The starting design is a 79-residue helical minibinder set against a largely helical surface of the sensory transduction regulator from Allisonella histaminiformans.

Target sequence: MAEAIRKNNKGPLFQQYLEEKNMAQAFERQQSNDSTQKMIFMTAIPVGNYRLLGTIITDNTMFVITRFHLGYVNRKDGHYDAFMHYLAEVNARHALFKMLVTEDGRVFIDSCCPFLDESFDPFSVNVTFSLVVDFLQNNYEEVLKHLDRPGDAREGISLSVN

Starting design: SDNMTMDDMGELIVELAKSGKTKAEKMKIAEDAIKESKNPLTKMLLVIVLDVIEKYDPETAIKKAKELVEAWKKVRDGQ

Backbone model:
């Protein structure tokens, strides 16, 4: 199915939703001008004594990703096998999201919402984001026992897009 | 106060739906609370309150609030 480059209509619609609900200042926004047309909404999520980076990632695909940076693991550490077993256990228990680790050891939770352009629903994005925040508010201390270093929202957008 | 929980969100929807206030009055209460909050999590939950109040009549809003809170508890506990 070859077609013209799709527009990211979801990003501007989500921005409009935030503005209409008087919530826009809670988020920092970053926008790319490349072919992905990413528009990323970022906020600091207070979790216990930590502030974690939460993001809502829109682009020119049908998907919206809510992504939370949880921290870091050392993939070469002797504890990595235990972390991977823990990760598999978490993913098996929770249908809404997945915990993942990148090749350079960053740990995220992602939840992916598909939308056709005419069916984009910012309410569903908000509910999904808020559900994962609630999970973190209640479970991050346990997650942290399996990490080498906690997340820190001050490290910013580069962690969420890379 | 500025640490709203999911249960608080559900209770607020029910309280507003049962208040006898007009939809406009209920929405203004939520809108004012959103403006006053300094906690992004609380803002996100208050926006859910606003959206539910805006979209649904009182009886349906109460039903939706209950459904959301129960769904949240299942996600929280890994069910």
């Amino acid at each position: 199915m070859a077609e013209a480059i799709r527009k990211n209509n979801k990003g501007p619609l989500f921005q409009q939703y935030l503005e209409e609900k008087n919530m826009a200042q809670a988020f920092e926004r970053q926008q790319s001008n490349d072919s992905t047309q990413k528009m990323i909404f970022m906020t600091a999520i207070p979790v216990g004594n930590y502030r974690l980076l939460g993001t809502i990632i829109t682009d020119n695909t049908m998907f919206v990703i809510t992504r939370f940076h949880l921290g870091y693991v050392n993939r070469k550490d002797g504890h990595y096998d235990a972390f991977m077993h823990y990760l598999a256990e978490v993913n098996a228990r929770h249908a809404l999201f997945k915990m993942l680790v990148t090749e350079d050891g960053r740990v995220f939770i992602d939840s992916c919402c598909p939308f056709l352009d005419e069916s984009f629903d910012p309410f569903s994005v908000n509910v999904t984001f808020s559900l994962v925040v609630d999970f973190l508010q209640n479970n991050y201390e346990e997650v942290l026992k399996h990490l080498d270093r906690p997340g820190d929202a001050r490290e910013g957008i580069s962690l969420s897009v890379n | 106060s500025d640490n709203m929980t999911m249960d608080d969100m559900g209770e607020l929807i029910v309280e507003l739906a049962k208040s006898g206030k007009t939809k406009a009055e209920k929405m203004k209460i939520a809108e004012d609370a959103i403006k006053e909050s300094k906690n992004p999590l609380t803002k996100m939950l208050l926006v859910i309150v606003l959206d539910v109040i805006e979209k649904y009549d009182p009886e349906t809003a109460i039903k939706k609030a209950k459904e959301l809170v129960e769904a949240w508890k299942k996600v929280r506990d890994g069910q």

All structures and binding outcomes described here are computational predictions, not measurements.

The binder's third helix supplies most of the interface, laying Met44, Val47 and Ile48 across a surface that includes target Tyr17, Met23, Phe27, Phe123 and Phe129, while its Asp51 and Glu54 pair with target Lys21. Helix 4 lies along target His94, Leu131 and Asp134, and helices 1 and 2 contribute little. Each mutant is made from, and compared with, the best binder so far, called the parent sequence.

The mutation M6W replaces a helix 1 methionine that touches target Asp134. The prediction is essentially unchanged, and the parent sequence stays. Tryptophan also reaches target Ser130 and Leu131, but binder Arg76 loses its salt bridge to Asp134, so gains and losses may cancel.

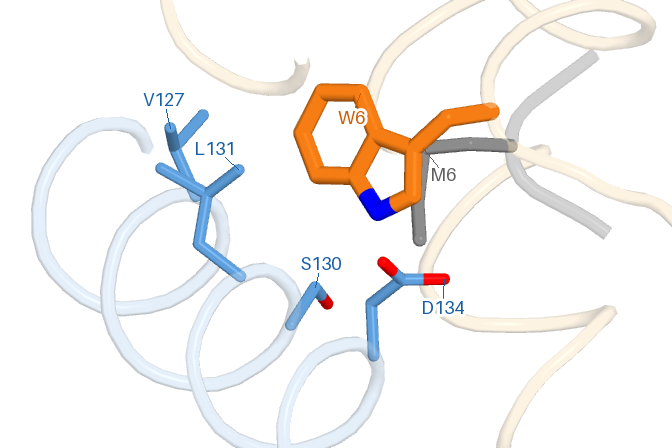
M6W beside target Ser130, Leu131 and Asp134, with the old side chain gray, the new one orange and target residues blue. Here and below, any dashes link polar atoms that lie close in one sampled model; only those that persist from model to model count as bonds in the text.

In helix 3, P40Y changes a proline that grazes target Ala26, Thr43 and Ala44. This mutant performs about as well as the parent sequence in silico and is not kept. Tyrosine rests against those residues and hydrogen-bonds to the Ala44 backbone, added contact that brings no evident benefit.

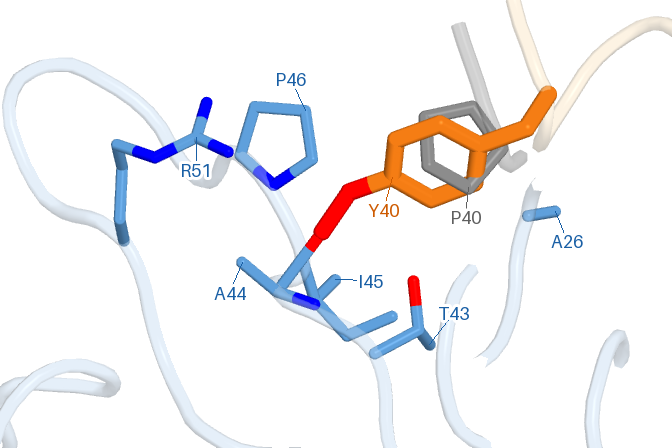
P40Y near target Ala26, Thr43 and Ala44.

K43W substitutes tryptophan for a helix 3 lysine lying against target Met23. It is predicted to weaken binding. The mutant cannot be placed reliably, so a poor fit of the bulky ring is only a possible explanation.

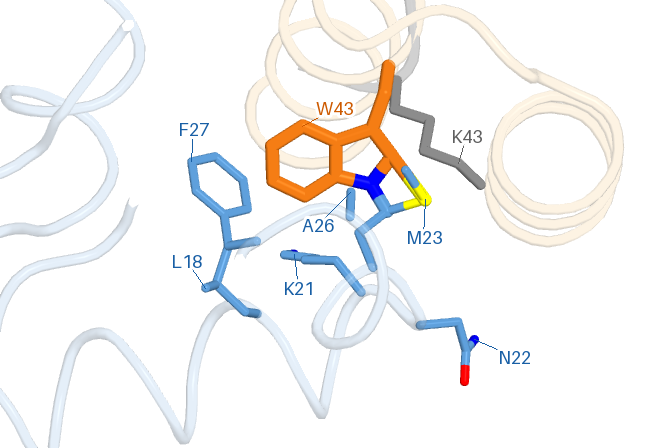
K43W with target Asn22, Met23 and Ala26.

V75T alters a helix 4 valine that contacts target Leu96 and Leu131 and makes a backbone hydrogen bond to target His94. The mutant comes out ahead in the prediction and becomes the parent sequence. Threonine keeps the His94 bond and the Leu96 contact but leaves Leu131. A similarly sized, more polar side chain may suit this spot, although the contacts do not explain the gain.

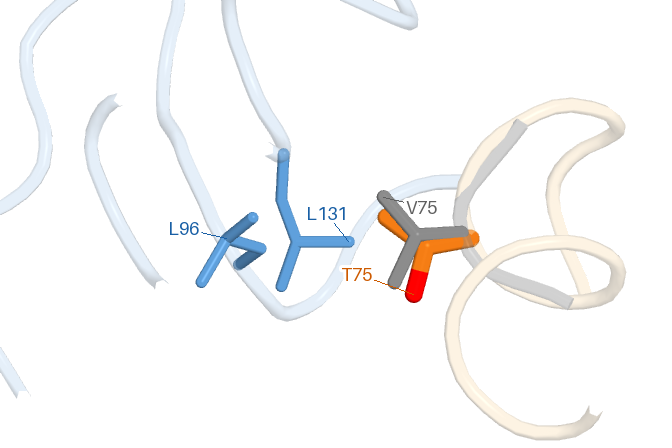
V75T next to target Leu96 and Leu131.

M6L and I48A together change binder Met6, now touching target Ser130, and Ile48, which sits against target Phe123, Asn126 and Val127. The pair underperforms by a wide margin in silico. No dependable binding arrangement emerges. Shortening Ile48 plausibly leaves a hydrophobic gap beneath helix 3, but its effect cannot be separated from that of M6L.

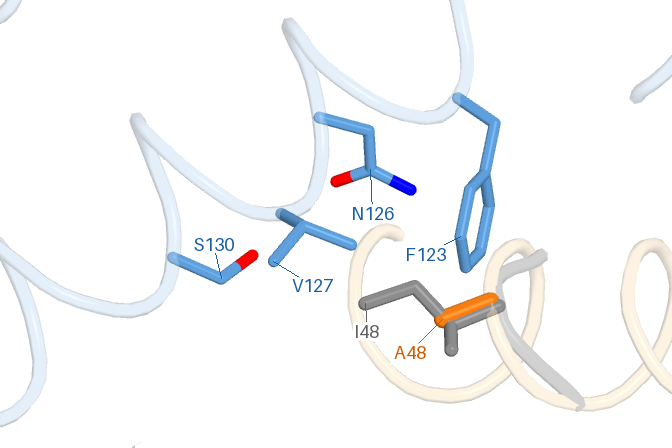
I48A facing target Phe123, Asn126 and Val127.

The next mutant combines P40E, at a proline touching target Ala26, with E54D, at a glutamate paired with target Lys21. The combination is expected to hurt binding. Glu40 still meets Ala26, but Asp54 has no stable partner, and binder Met44 loses its packing against target Asn126. The shorter acid may fail to reach Lys21, though either mutation could contribute.

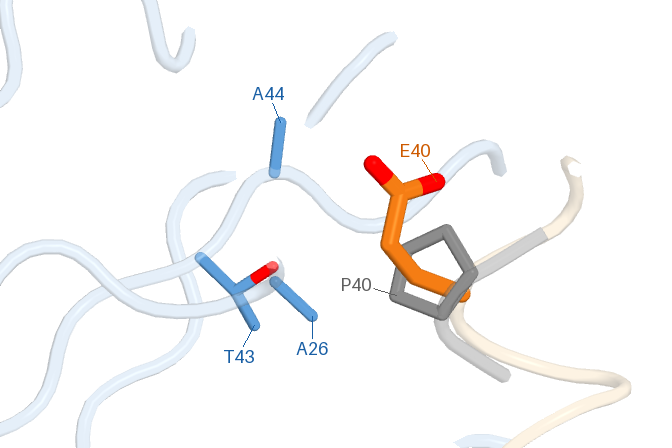
P40E beside target Ala26, Thr43 and Ala44.

D51W and G78W introduce two tryptophans. Binder Asp51 hydrogen-bonds to target Tyr17, forms a salt bridge with Lys21 and touches Phe123, while Gly78, in the binder's tail, only brushes target Arg93 and His94. This mutant falls far behind in the prediction. Its position on the target is uncertain; losing the aspartate's polar bonds is a plausible cause, but bulk in the tail may also matter.

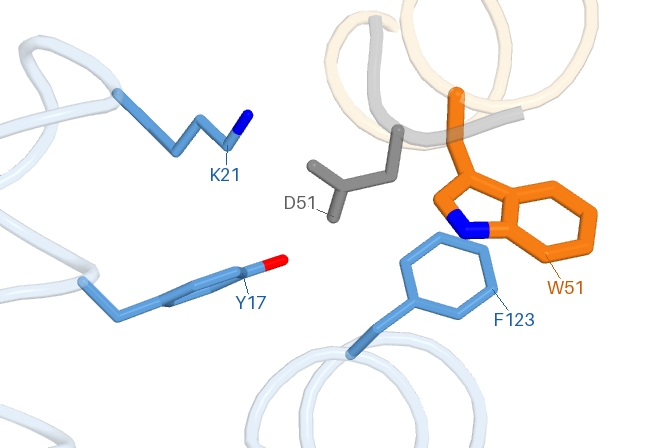
D51W with target Tyr17, Lys21 and Phe123.

M44Y replaces the helix 3 methionine nestled among target Met23, Phe27, Asn126 and Phe129. Weaker binding is predicted. Tyrosine reaches target Ile45 and hydrogen-bonds to Thr43, but the Asn126 contact and backbone hydrogen bond disappear, and binder Pro40 and Leu41 change partners. The rigid ring probably shifts the helix where flexible methionine could adapt.

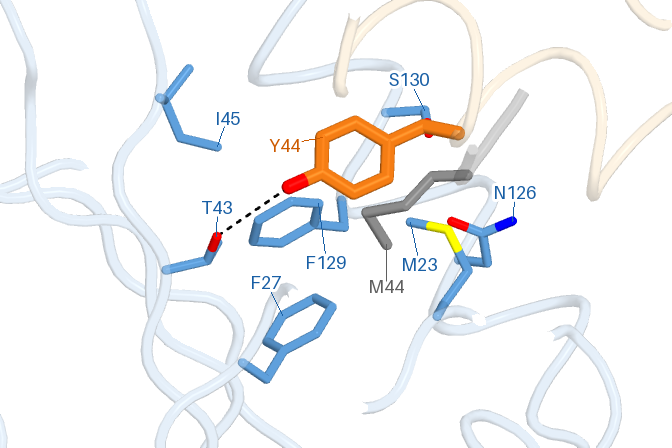
M44Y among target Met23, Phe27, Thr43, Ile45 and Phe129.

On helix 4, R76N changes an arginine that forms a salt bridge with target Asp134, touches Asn138 and makes a backbone hydrogen bond to Asn139. The mutant underperforms in silico. Asparagine only skims this region, and binder Trp72 loses target Leu131. Arginine's reach and positive charge both appear useful here.

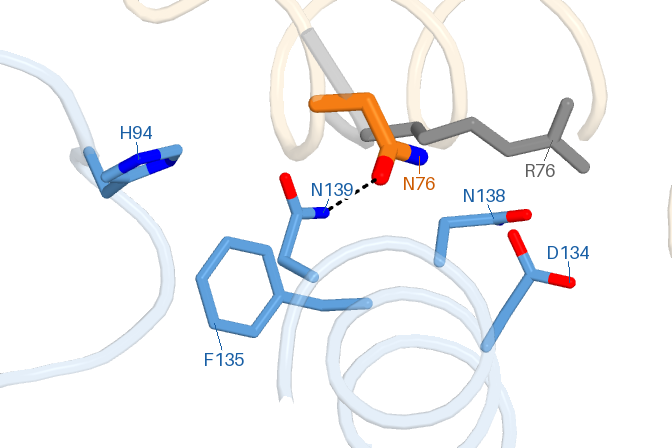
R76N near target Asp134, Asn138 and Asn139.

K35D reverses the charge of a helix 2 residue resting against target Asn22. It comes out behind in the prediction. Aspartate gains a hydrogen bond to Asn22, so the contacts offer no clear reason for the decline.

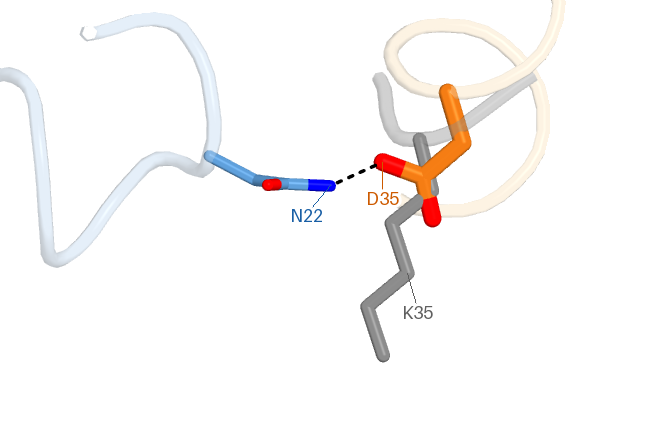
K35D beside target Asn22.

K43Q places a neutral amide at the lysine that contacts target Met23. Predicted binding stays about level, and the mutation is not carried forward. Glutamine preserves the contact, suggesting that a slender, flexible side chain serves here with or without a charge.

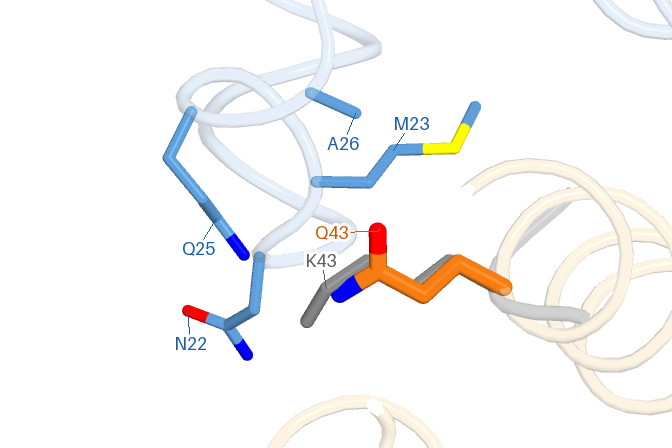
K43Q with target Asn22, Met23 and Ala26.

At the binder's C terminus, Q79W replaces a glutamine in glancing contact with target Arg93. The change is expected to hurt. Tryptophan lies against target His94 and Ala95, and its backbone hydrogen-bonds to that of Arg93. These added interactions leave the outcome unexplained.

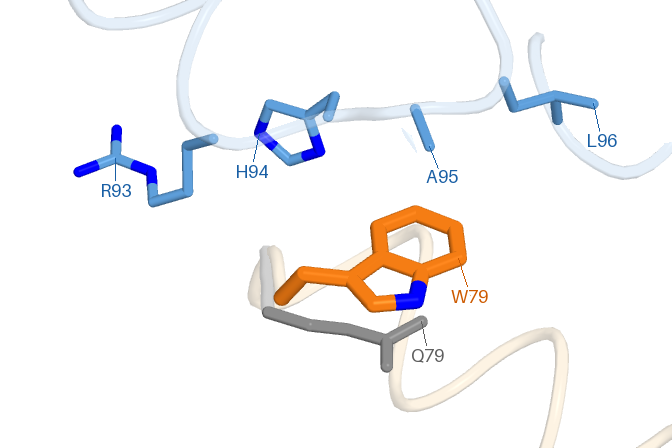
Q79W along target Arg93, His94 and Ala95.

E54I and Q79M alter the glutamate paired with target Lys21 and that same terminal glutamine. Together they are predicted to weaken binding. Met79 gains a backbone hydrogen bond with target Arg93, while Ile54 scarcely reaches Lys21. As in the mutant containing E54D, the missing salt bridge is a likely but unisolated cause.

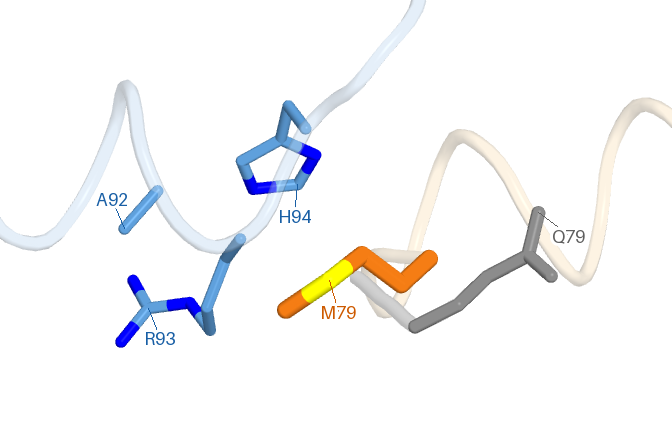
Q79M near target Ala92, Arg93 and His94.

V47Q and V52M change two helix 3 valines, the first contacting target Tyr17, Lys21 and Met23, the second target Phe123. The mutant underperforms severely in silico. Gln47 retains only Lys21, Met52 finds no lasting contact, and binder Asp51 loses its hydrogen bond to Tyr17. A polar amide may unsettle this hydrophobic patch, although the longer methionine could share responsibility.

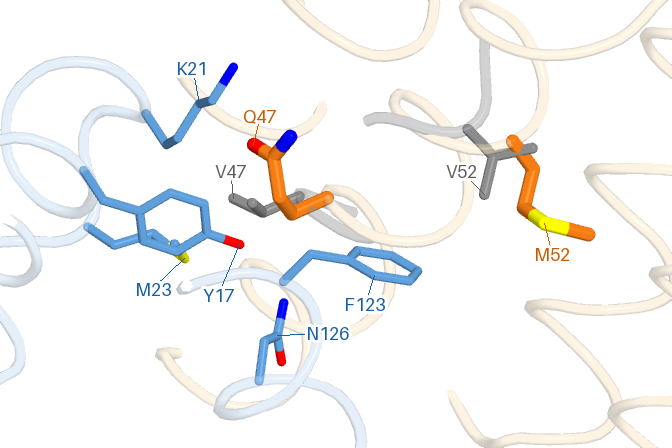
V47Q and V52M with target Tyr17, Lys21, Met23 and Phe123.

D51V puts a small hydrophobic residue in place of the aspartate bonded to target Tyr17 and Lys21. The prediction places it behind the parent sequence. Valine keeps only the contact with target Phe123, and binder Val47, Ile48 and Val52 lose target Tyr17, Asn126 and Phe123, respectively. The aspartate's polar bonds thus seem to help seat the surrounding helix.

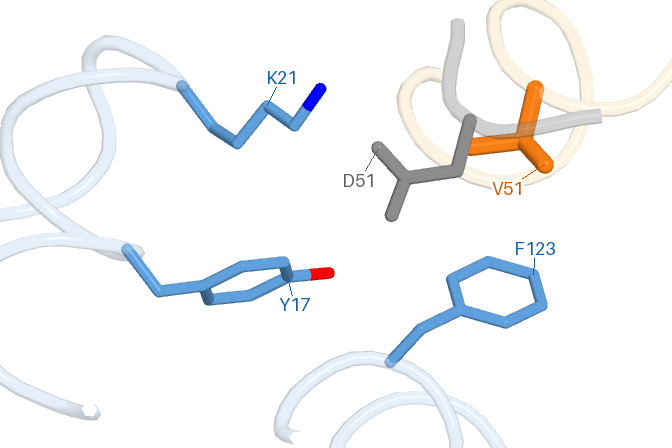
D51V facing target Tyr17, Lys21 and Phe123.

M44T is paired with V52M, changing the methionine among target Met23, Phe27 and Phe129 and the valine on target Phe123. Binding is expected to suffer. Thr44 hydrogen-bonds to target Ser130 but no longer reaches Met23 or Phe27, whereas Met52 holds on to Phe123. Incomplete filling of the hydrophobic pocket is the likelier reason, though neither mutation is tested alone.

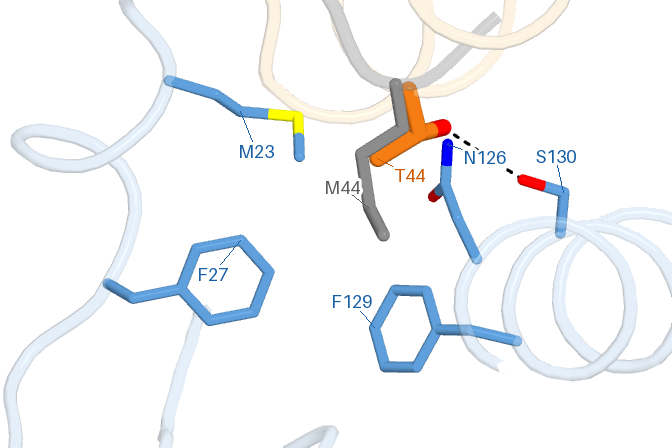
M44T among target Met23, Phe27, Phe129 and Ser130.

D7L and W72M replace a helix 1 aspartate with no stable target contact and a helix 4 tryptophan touching target Leu131 and Asp134. This mutant greatly outperforms the parent sequence in silico and takes its place. Leu7 also lacks a target partner, and Met72 keeps only Asp134. Binder Leu68 and Ala71 now meet target Val127 and Leu131, respectively, while binder Thr75 leaves target Leu96. The smaller methionine may let helix 4 settle closer, and leucine may stabilize helix 1, but neither can be credited separately.

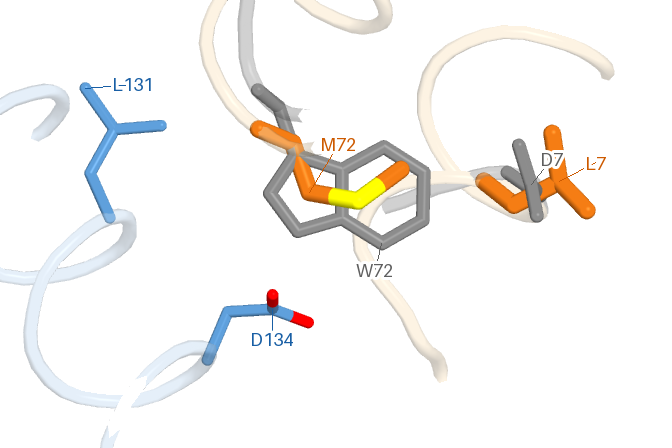
W72M and D7L, shown with target Leu131 and Asp134.

M6Y and M72S change two binder methionines, Met6 now lying against target Ser130, Leu131 and Asp134, and Met72 against Asp134. The pair comes out behind in the prediction. Tyr6 keeps those contacts and adds a hydrogen bond to the backbone of target Val127, but Ser72 hardly reaches the target. Serine may be too small, or tyrosine may crowd the site.

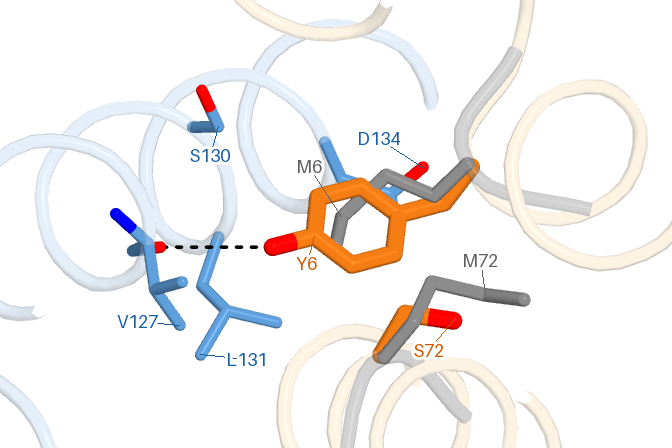
M6Y and M72S beside target Val127, Ser130, Leu131 and Asp134.

The best design overall carries D7L, W72M and V75T. It comes out far ahead of the starting design in the prediction, with a confidently modelled interface.

Final design: SDNMTMLDMGELIVELAKSGKTKAEKMKIAEDAIKESKNPLTKMLLVIVLDVIEKYDPETAIKKAKELVEAMKKTRDGQ

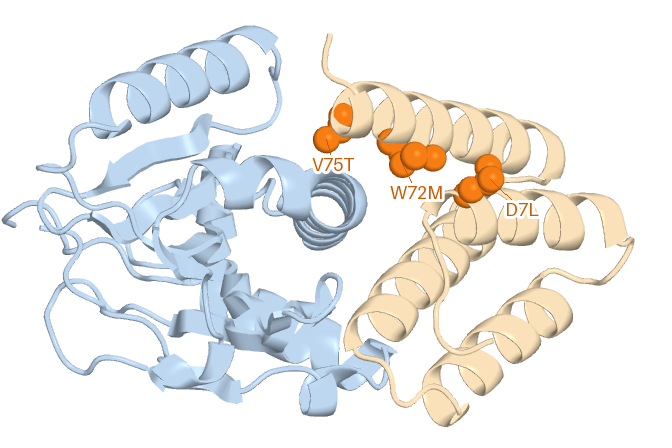
The final complex, with the target pale blue, the binder pale orange and side chains that differ from the start as orange spheres.

Against this target, the predictions favor a binder whose third helix carries the interface. They favor a long, flexible hydrophobic residue at position 44 for target Met23, Phe27 and Phe129, and retain branched hydrophobic residues at 47, 48 and 52 for the surface around target Tyr17 and Phe123. Alongside these, binder Asp51 and Glu54 supply acids for target Lys21, with Asp51 also bonding to Tyr17. The evidence for positions 47, 48, 52 and 54 comes only from paired mutations.

On helix 4, the predictions favor arginine at 76 for target Asp134, threonine at 75, and methionine at 72 in combination with leucine at 7 on helix 1. They disfavor removing the salt bridges and appear to disfavor making the central hydrophobic residues smaller or more polar. Introducing large aromatic residues is neutral at best in these predictions, even where it adds contacts or hydrogen bonds.